The target is a DUF5318 domain-containing protein from Actinomycetota.

Target sequence: MSARSRTSLRGSAHGVHTGSTYSDVVRNQRQVVDYALQRRALLAEVYSGRVGTMDVCDASPYLLRAAKFHGQSTDSSCPVCRREALAQVSWVYGDELKHVAGSARAPDELDRMAGLFGEFTVYVVEVCRSCSWNHLVQSYVLGTGETQPRSRRTAGQ

Starting minibinder sequence: QKKKADALDLLKKLRQLQQALFKLLQRVADYADRNSYDSASSSVIAAINRQIREAMEDFQDATREFSEIFFDQ

Backbone model:
Amino acid sequence: MSARSRTSLRGSAHGVHTGSTYSDVVRNQRQVVDYALQRRALLAEVYSGRVGTMDVCDASPYLLRAAKFHGQSTDSSCPVCRREALAQVSWVYGDELKHVAGSARAPDELDRMAGLFGEFTVYVVEVCRSCSWNHLVQSYVLGTGETQPRSRRTAGQ
Amino acid sequence: QKKKADALDLLKKLRQLQQALFKLLQRVADYADRNSYDSASSSVIAAINRQIREAMEDFQDATREFSEIFFDQ
Repeated sequence: MSARSRTSLRGSAHGVHTGSTYSDVVRNQRQVVDYALQRRALLAEVYSGRVGTMDVCDASPYLLRAAKFHGQSTDSSCPVCRREALAQVSWVYGDELKHVAGSARAPDELDRMAGLFGEFTVYVVEVCRSCSWNHLVQSYVLGTGETQPRSRRTAGQ
Repeated sequence: QKKKADALDLLKKLRQLQQALFKLLQRVADYADRNSYDSASSSVIAAINRQIREAMEDFQDATREFSEIFFDQ
């Protein structure tokens, strides 16, 4: 199944997945949320001076290390300093992940995890290692789909 | 106008929620790493994960509210 799509949606529908810079990294993404609108609106406030750069160039040391050692390079320049290409970090979260929750994962690891866990969430974050700009790019759910062993099975409506 | 002020306030709220989410993700990773072989740590990790889920729901609600304001303009 090919799930690569570059469509960004607005409103309650939250669109078809877009924004993965790692070609064919993840398949069967669910509940895809694209944060491009919020990013663009925030940057407009930064460029106008209503939001200071120190308020958006605030990546923690933890996030900067994740970008350095686990980040995937992109071809997009930092929108604030424009001096460095952004890195993307994929963090995972979910109750089934237990001790691996909150860790940064490479694309091949995400593919493997999607076959091992029933449900977990991926947060893709872009980071500038030069000026510490950071922003969510997208979030989505992966997993086999087996979430509740005792889910009530009601006739569909 | 008021809608522009509301949108800026929502953007700042979204930023705060994003940063809080990043802190929670770091907390669970740090706790799991320090306590990965202790069965008691599973319940603490589960509690932090519940906080992450709640924070993400708040973030998604704010995202939806922002989108509604933005596209109504």

Every structure here, and every effect on binding, comes from a prediction model's assessment of the interface, not from measurement.

The first variant combines p.Leu11Ala, p.Gln18Arg and p.Phe71Leu and is predicted to bind far more weakly than the starting design, which remains the template. In the template, binder Leu11 rests against target Ala41 and Leu42, and binder Phe71 against target Leu37. Binder Gln18 lies along target His135 and Leu136, hydrogen-bonding to the Leu136 backbone. The model cannot place the variant reliably, so its contacts are unknown. Shrinking two hydrophobic side chains while putting a long, charged one at a backbone-binding site could hurt in several ways.

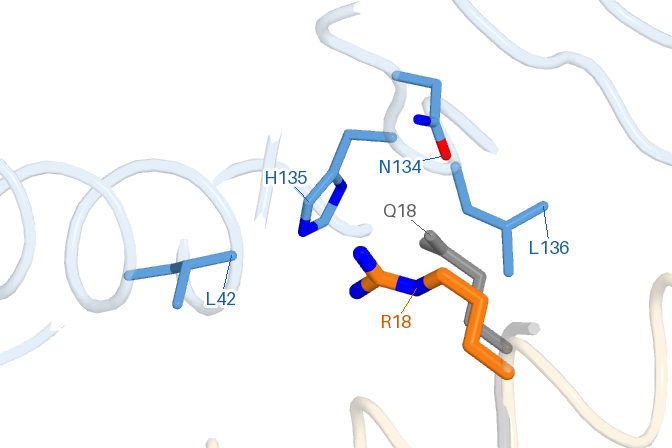
The p.Gln18Arg change near target Leu42, Asn134, His135 and Leu136, with the variant laid onto the template's pose; in close-ups the old side chain is gray, the new one orange and target residues blue. Dashes in these pictures mark polar contacts in a single prediction; the discussion ignores those that don't recur across predictions.

With p.Gln18Thr and p.Arg64Glu, the design scores below the template, and again its position is uncertain. Binder Arg64 has no consistent contact with the target, which makes position 18 the likelier cause, though the charge reversal may matter too. Threonine is polar but short, and probably cannot reach the target's Leu136 backbone as glutamine does.

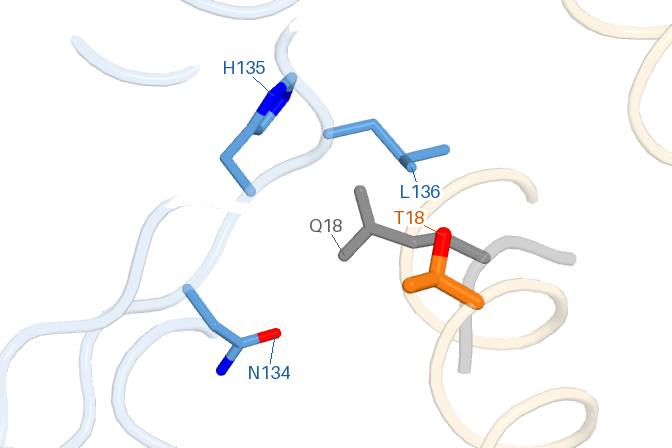
The p.Gln18Thr change beside target Asn134, His135 and Leu136.

The pair p.Ala32Lys and p.Phe70Leu leaves predicted binding about the same, and neither is kept. Binder Lys32 trades alanine's simple contact with target His99 for a hydrogen bond to its backbone, while Leu70 meets target Leu37 as phenylalanine did. Elsewhere, binder Leu14 reaches target Gln38, but binder Val28 and Phe66 lose touch with target Ala101 and Leu37, respectively. Both positions appear tolerant.

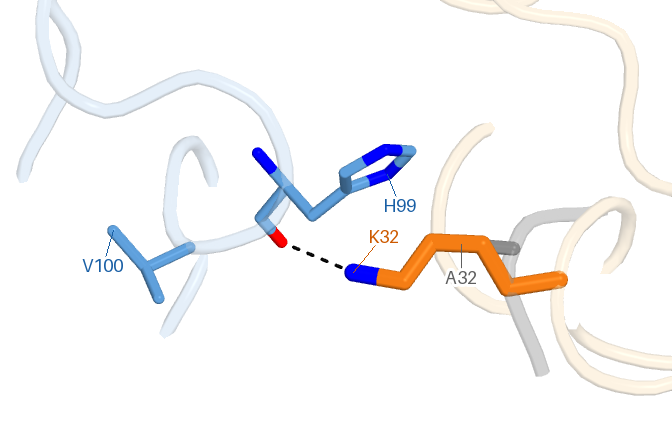
The p.Ala32Lys change near target His99 and Val100, with the old binder laid onto the new pose.

Making p.Ala32Phe, p.Arg53Glu and p.Met56Arg together gives a large predicted gain, and this variant becomes the template. Binder Phe32 spans target Lys98 and His99, where alanine reached only His99. Binder Met56 simply lay against target Tyr123, whereas Arg56 hydrogen-bonds to both Thr121 and Tyr123. Hydroxyl-bearing strand residues like these are good partners for a guanidinium group.

Position 53 gives something up: arginine had a salt bridge to target Asp95, plus a backbone hydrogen bond and close contact with Tyr93, while glutamate only grazes Tyr93. However, binder Asn49 now hydrogen-bonds to both of those residues, and binder Gln26 to target Ser60. Binder Leu25 and Ile45 lose their respective contacts with target Gly102 and His99. The new polar network is a plausible source of the gain, but no single change can be credited.

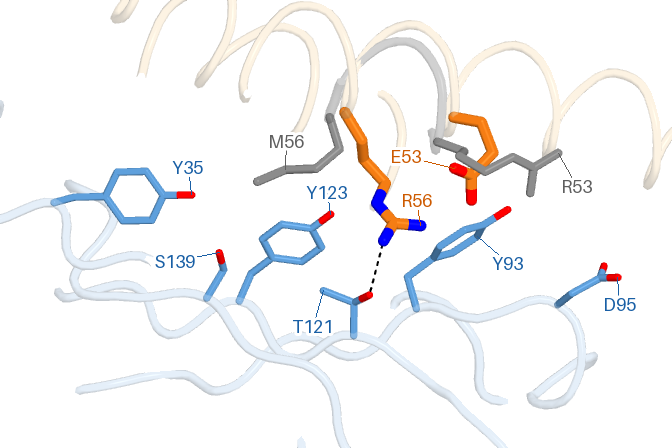
The p.Met56Arg and p.Arg53Glu changes among target Tyr35, Tyr93, Asp95, Thr121, Tyr123 and Ser139.

Next come p.Phe32Val and p.Glu53Asp, which score level with the template and are not retained. Binder Val32 keeps target His99 but lets go of Lys98. Binder Asp53 sits close to the like charge of target Asp95, and binder Asn49 loses its bond to that residue. New contacts from binder Asn49 and Arg56 to target Tyr93 may compensate. This suggests that the earlier gain does not rest on the ring at position 32 alone.

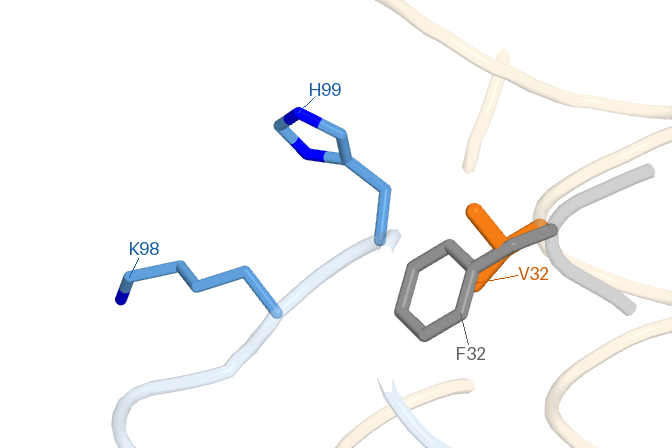
The p.Phe32Val change next to target Lys98 and His99.

A variant carrying p.Arg15Lys and p.Ala29Asn is about as likely to bind, by the model, so the template stands. Binder Arg15 forms a salt bridge with target Asp58, leans on Val56 and hydrogen-bonds to the backbones of Val56 and Asn134. Lysine preserves most of this, including the salt bridge, as one might expect of another long, positive side chain. Binder Asn29 adds hydrogen bonds to target Tyr62 and the Ala101 backbone. These may be offset by the lost bonds from binder Gln26 to target Ser60 and from binder Asn49 to target Asp95.

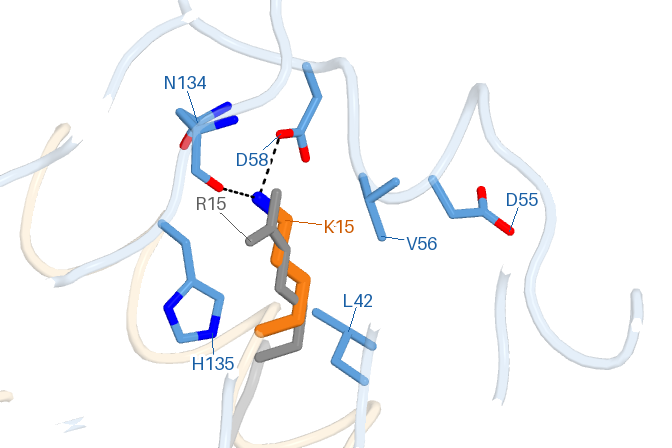
The p.Arg15Lys change among target Leu42, Asp55, Val56, Asp58, Asn134 and His135.

Introducing p.Arg15Trp and p.Phe22Met brings a large predicted loss. No dependable placement emerges, so we can only reason from the template. Tryptophan at binder position 15 cannot pair with the charge of target Asp58. Methionine at 22 replaces a rigid ring, seated against target Trp91, Val125 and Leu136, with a slimmer, flexible chain. Either could be costly.

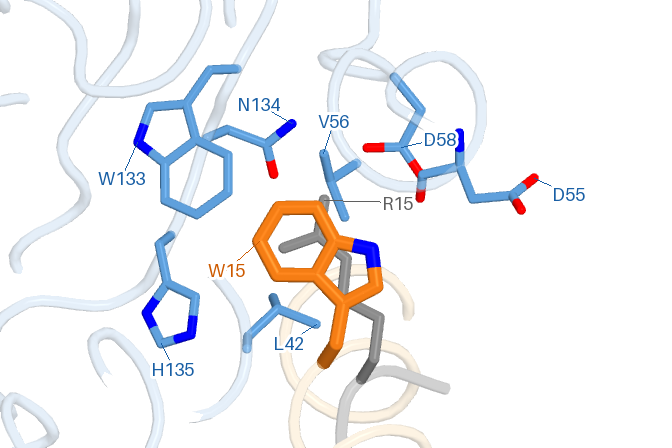
The p.Arg15Trp change near target Asp55, Val56, Asp58, Trp133 and Asn134, with the variant laid onto the template's pose.

The combination of p.Arg15Tyr and p.Gln26Leu scores far below the template. The binder adopts a different pose, with Tyr15 against target Tyr35, Gln38, His135 and Leu136 and hydrogen-bonded to His135; the Asp58 salt bridge is gone. Binder Leu26 meets target Tyr62, Leu63 and Trp91, but cannot make glutamine's hydrogen bond to Ser60. I read this as a sign that the displaced polar interactions help set the binder's register, and that new hydrophobic contacts are a poor substitute.

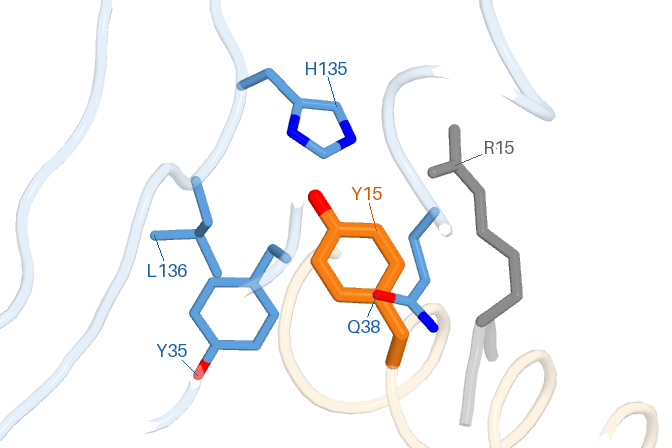
The p.Arg15Tyr change with target Tyr35, Gln38, His135 and Leu136, the old binder being laid onto the new pose.

With p.Ala29His and p.Phe70Tyr, the binder is predicted to bind more tightly, and both changes pass into the template. Binder His29 keeps alanine's contacts with target Tyr62 and Gly102 and extends to Ser103. A flat, polar ring seems well suited to covering that surface. Binder Tyr70 sits against target Leu37 just as phenylalanine did, so the visible difference is at 29, although a contribution from the added hydroxyl cannot be excluded.

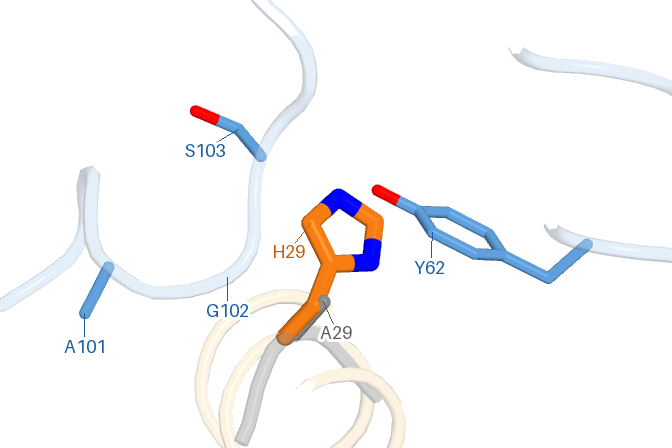
The p.Ala29His change against target Tyr62, Ala101, Gly102 and Ser103.

The changes p.Lys4Arg and p.Phe22Tyr make the design much less likely to bind, by the model. Binder position 4 makes no lasting target contact with either side chain, so suspicion falls on 22. There, tyrosine touches target Leu63 and Val125 but loses phenylalanine's contacts with Trp91 and Leu136. Binder Gln26 also loses target Ser60, though binder Gln19 gains a bond to target Asn134. The hydroxyl probably fits poorly in this hydrophobic pocket and shifts the ring.

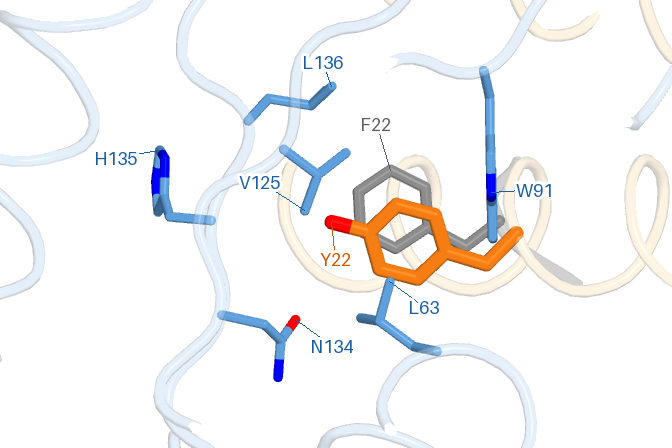
The p.Phe22Tyr change among target Leu63, Trp91, Val125, Asn134, His135 and Leu136.

Predicted binding is essentially unchanged by p.Leu25Ile and p.Glu57Gln, which are left behind. Binder Ile25 holds on to target Trp91 and Tyr123 but gives up leucine's contact with Tyr93, and binder position 57 stays clear of the target. This aromatic patch seems to accept either branched aliphatic side chain.

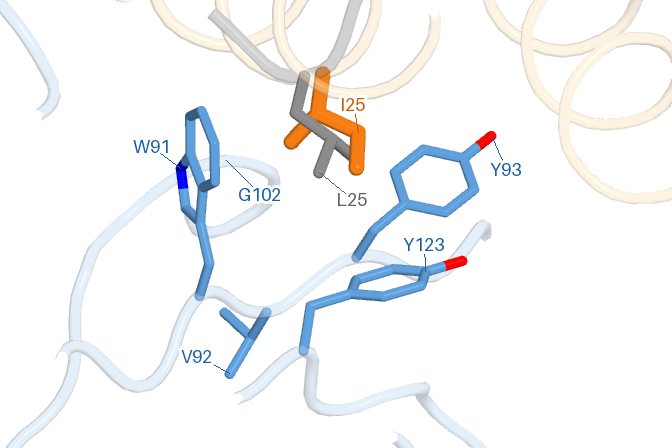
The p.Leu25Ile change near target Trp91, Val92, Tyr93, Gly102 and Tyr123.

Together, p.Phe22Tyr, p.Gln26Tyr and p.Asn49Lys produce a predicted loss. This time binder Tyr22 keeps target Val125 and Leu136, touches Tyr62 and Leu63, and finds backbone hydrogen bonds with Tyr62 and Leu136, yet it again misses Trp91. Binder Tyr26 lies against target Tyr62 without the Ser60 bond. Binder Lys49 exchanges hydrogen bonds to target Tyr93 and Asp95 for a salt bridge to Asp95. The new polar contacts apparently do not repay what is lost, though the blame cannot be divided.

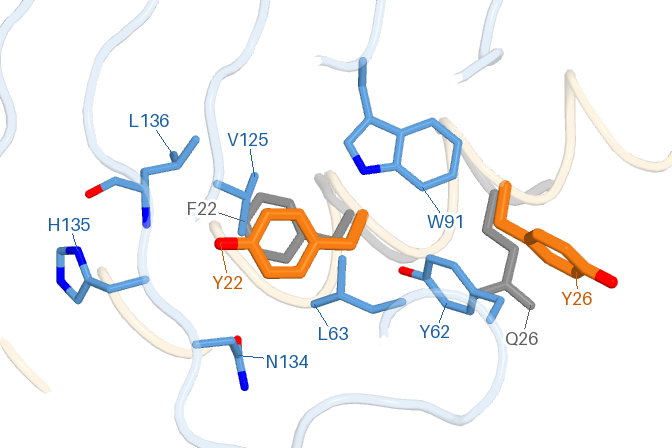
The p.Phe22Tyr and p.Gln26Tyr changes near target Tyr62, Leu63, Trp91, Val125 and Leu136.

A variant with p.Leu8Asn, p.Gln26Met and p.Asn49Thr is predicted to bind much more weakly, and the model is unsure where it sits. In the template, binder Leu8 lies against target Glu45 and Arg50, while binder Gln26 and Asn49 supply the hydrogen bonds just described. Methionine is a poor partner for a serine hydroxyl, threonine has less reach than asparagine, and asparagine lacks leucine's nonpolar surface. The variant may therefore loosen widely separated parts of the interface at once.

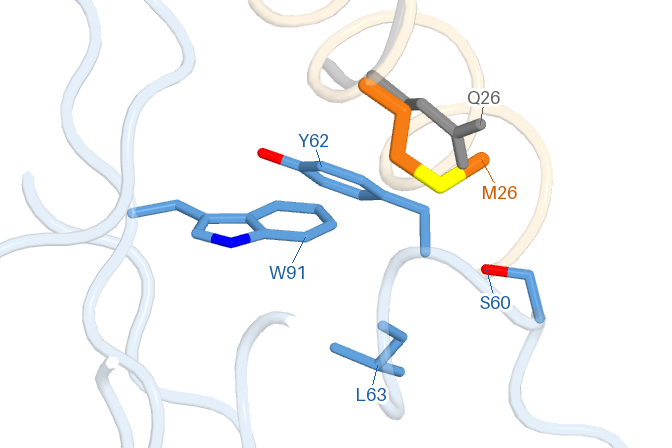
The p.Gln26Met change beside target Ser60, Tyr62, Leu63 and Trp91.

The set p.Lys12Glu, p.Gln18Lys and p.Phe59Trp falls far below the template in score, with no trustworthy arrangement to inspect. Binder Lys12 only brushes target Arg50 and Val51 in the template, so it has little direct contact to lose. Lysine at 18 replaces the amide that binds the target's Leu136 backbone, and tryptophan may be too bulky where binder Phe59 fits against target Tyr35 and Leu136. Both changes bear on the same target leucine.

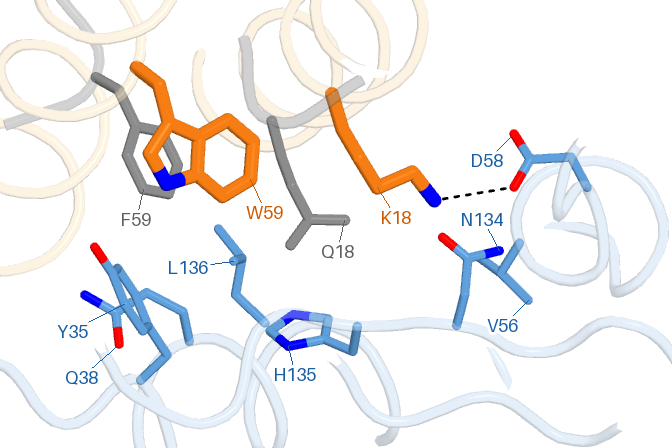
The p.Phe59Trp and p.Gln18Lys changes near target Tyr35, Gln38, Asn134, His135 and Leu136.

Pairing p.Leu14Ile with p.Phe32Tyr yields a predicted gain, and the variant takes over as the template. Binder Tyr32 covers target Lys98 and His99 as phenylalanine did. Binder Ile14 makes lighter contact with target Gln38 than leucine did, and binder Leu11 loses that residue altogether. A hydroxyl may suit the polar loop around His99, but the contacts do not explain the improvement.

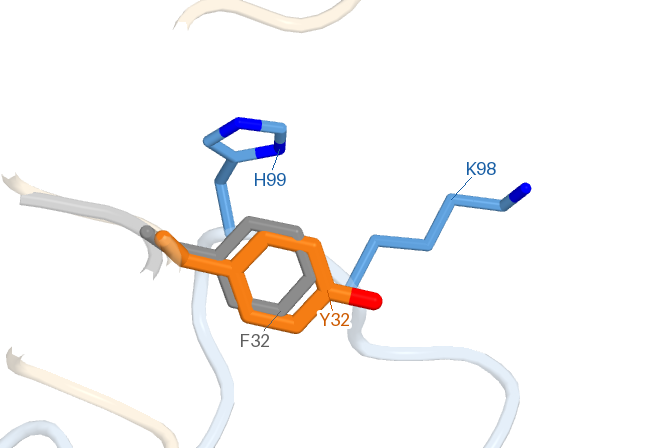
The p.Phe32Tyr change alongside target Lys98 and His99.

With p.Arg15Lys, p.Gln26Tyr and p.Tyr32Phe, the design is less likely to bind, by the model, and the template is kept. Binder Lys15 retains the salt bridge to target Asp58 and the backbone bonds to Val56 and Asn134, and Phe32 retains target Lys98 and His99. Binder Tyr26 again forfeits the bond to target Ser60, and binder His29 slips off target Ser103. Since lysine was tolerated earlier, position 26 is a reasonable suspect, but undoing Tyr32 may also count.

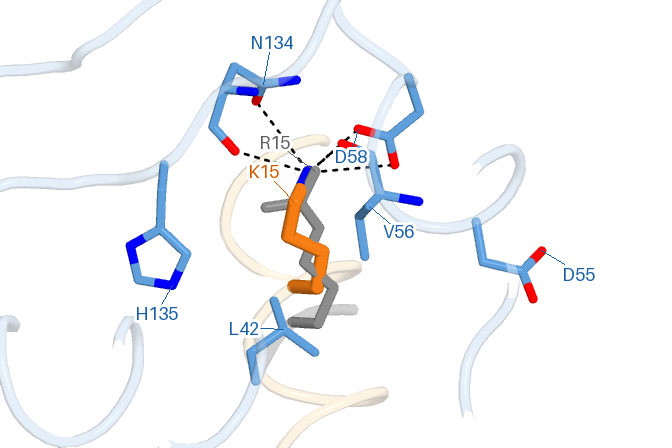
The p.Arg15Lys change with target Leu42, Asp55, Val56, Asp58, Asn134 and His135.

The best design overall is thus the template carrying p.Leu14Ile, p.Ala29His, p.Ala32Tyr, p.Arg53Glu, p.Met56Arg and p.Phe70Tyr. It scores far above the starting design, and its interface is modelled with confidence.

Final sequence: QKKKADALDLLKKIRQLQQALFKLLQRVHDYYDRNSYDSASSSVIAAINRQIEEAREDFQDATREFSEIYFDQ

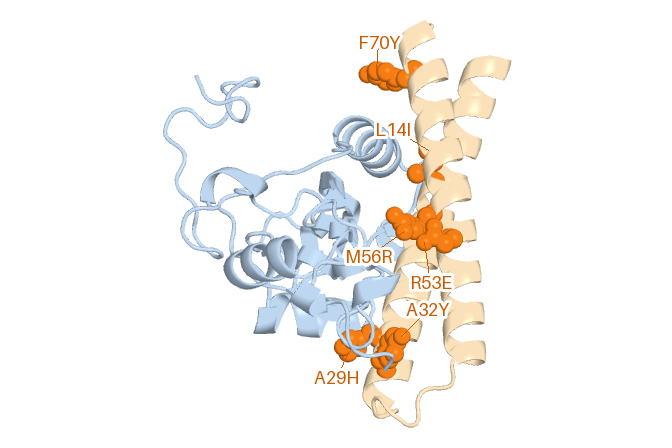
The whole final complex, with the target pale blue, the binder pale orange and the side chains that differ from the start as orange spheres.

The predictions favor a hydrophobic center held in register by polar side chains. Binder position 22 is best as phenylalanine, against target Leu63, Trp91, Val125 and Leu136, with leucine or isoleucine at 25 and Phe59 alongside. Position 15 calls for a long, positive side chain to meet target Asp58. Amides are favored at binder positions 18, 26 and 49, for the target's Leu136 backbone, Ser60 and Tyr93, respectively.

The gains come with binder Arg56 reaching target Thr121 and Tyr123, His29 covering target Tyr62, Gly102 and Ser103, and Tyr32 against target Lys98 and His99, although position 32 is fairly permissive. At the other end, binder Leu8, Leu11, Phe66, Tyr70 and Phe71 cover the target helix from Leu37 to Glu45.

The model disfavors variants with an aromatic residue at binder position 15, tyrosine or methionine at 22, or any of the replacements tried at 18, 26 and 49. Because every variant combines changes, these preferences are inferences, firmest where the same position recurs in several predicted losses.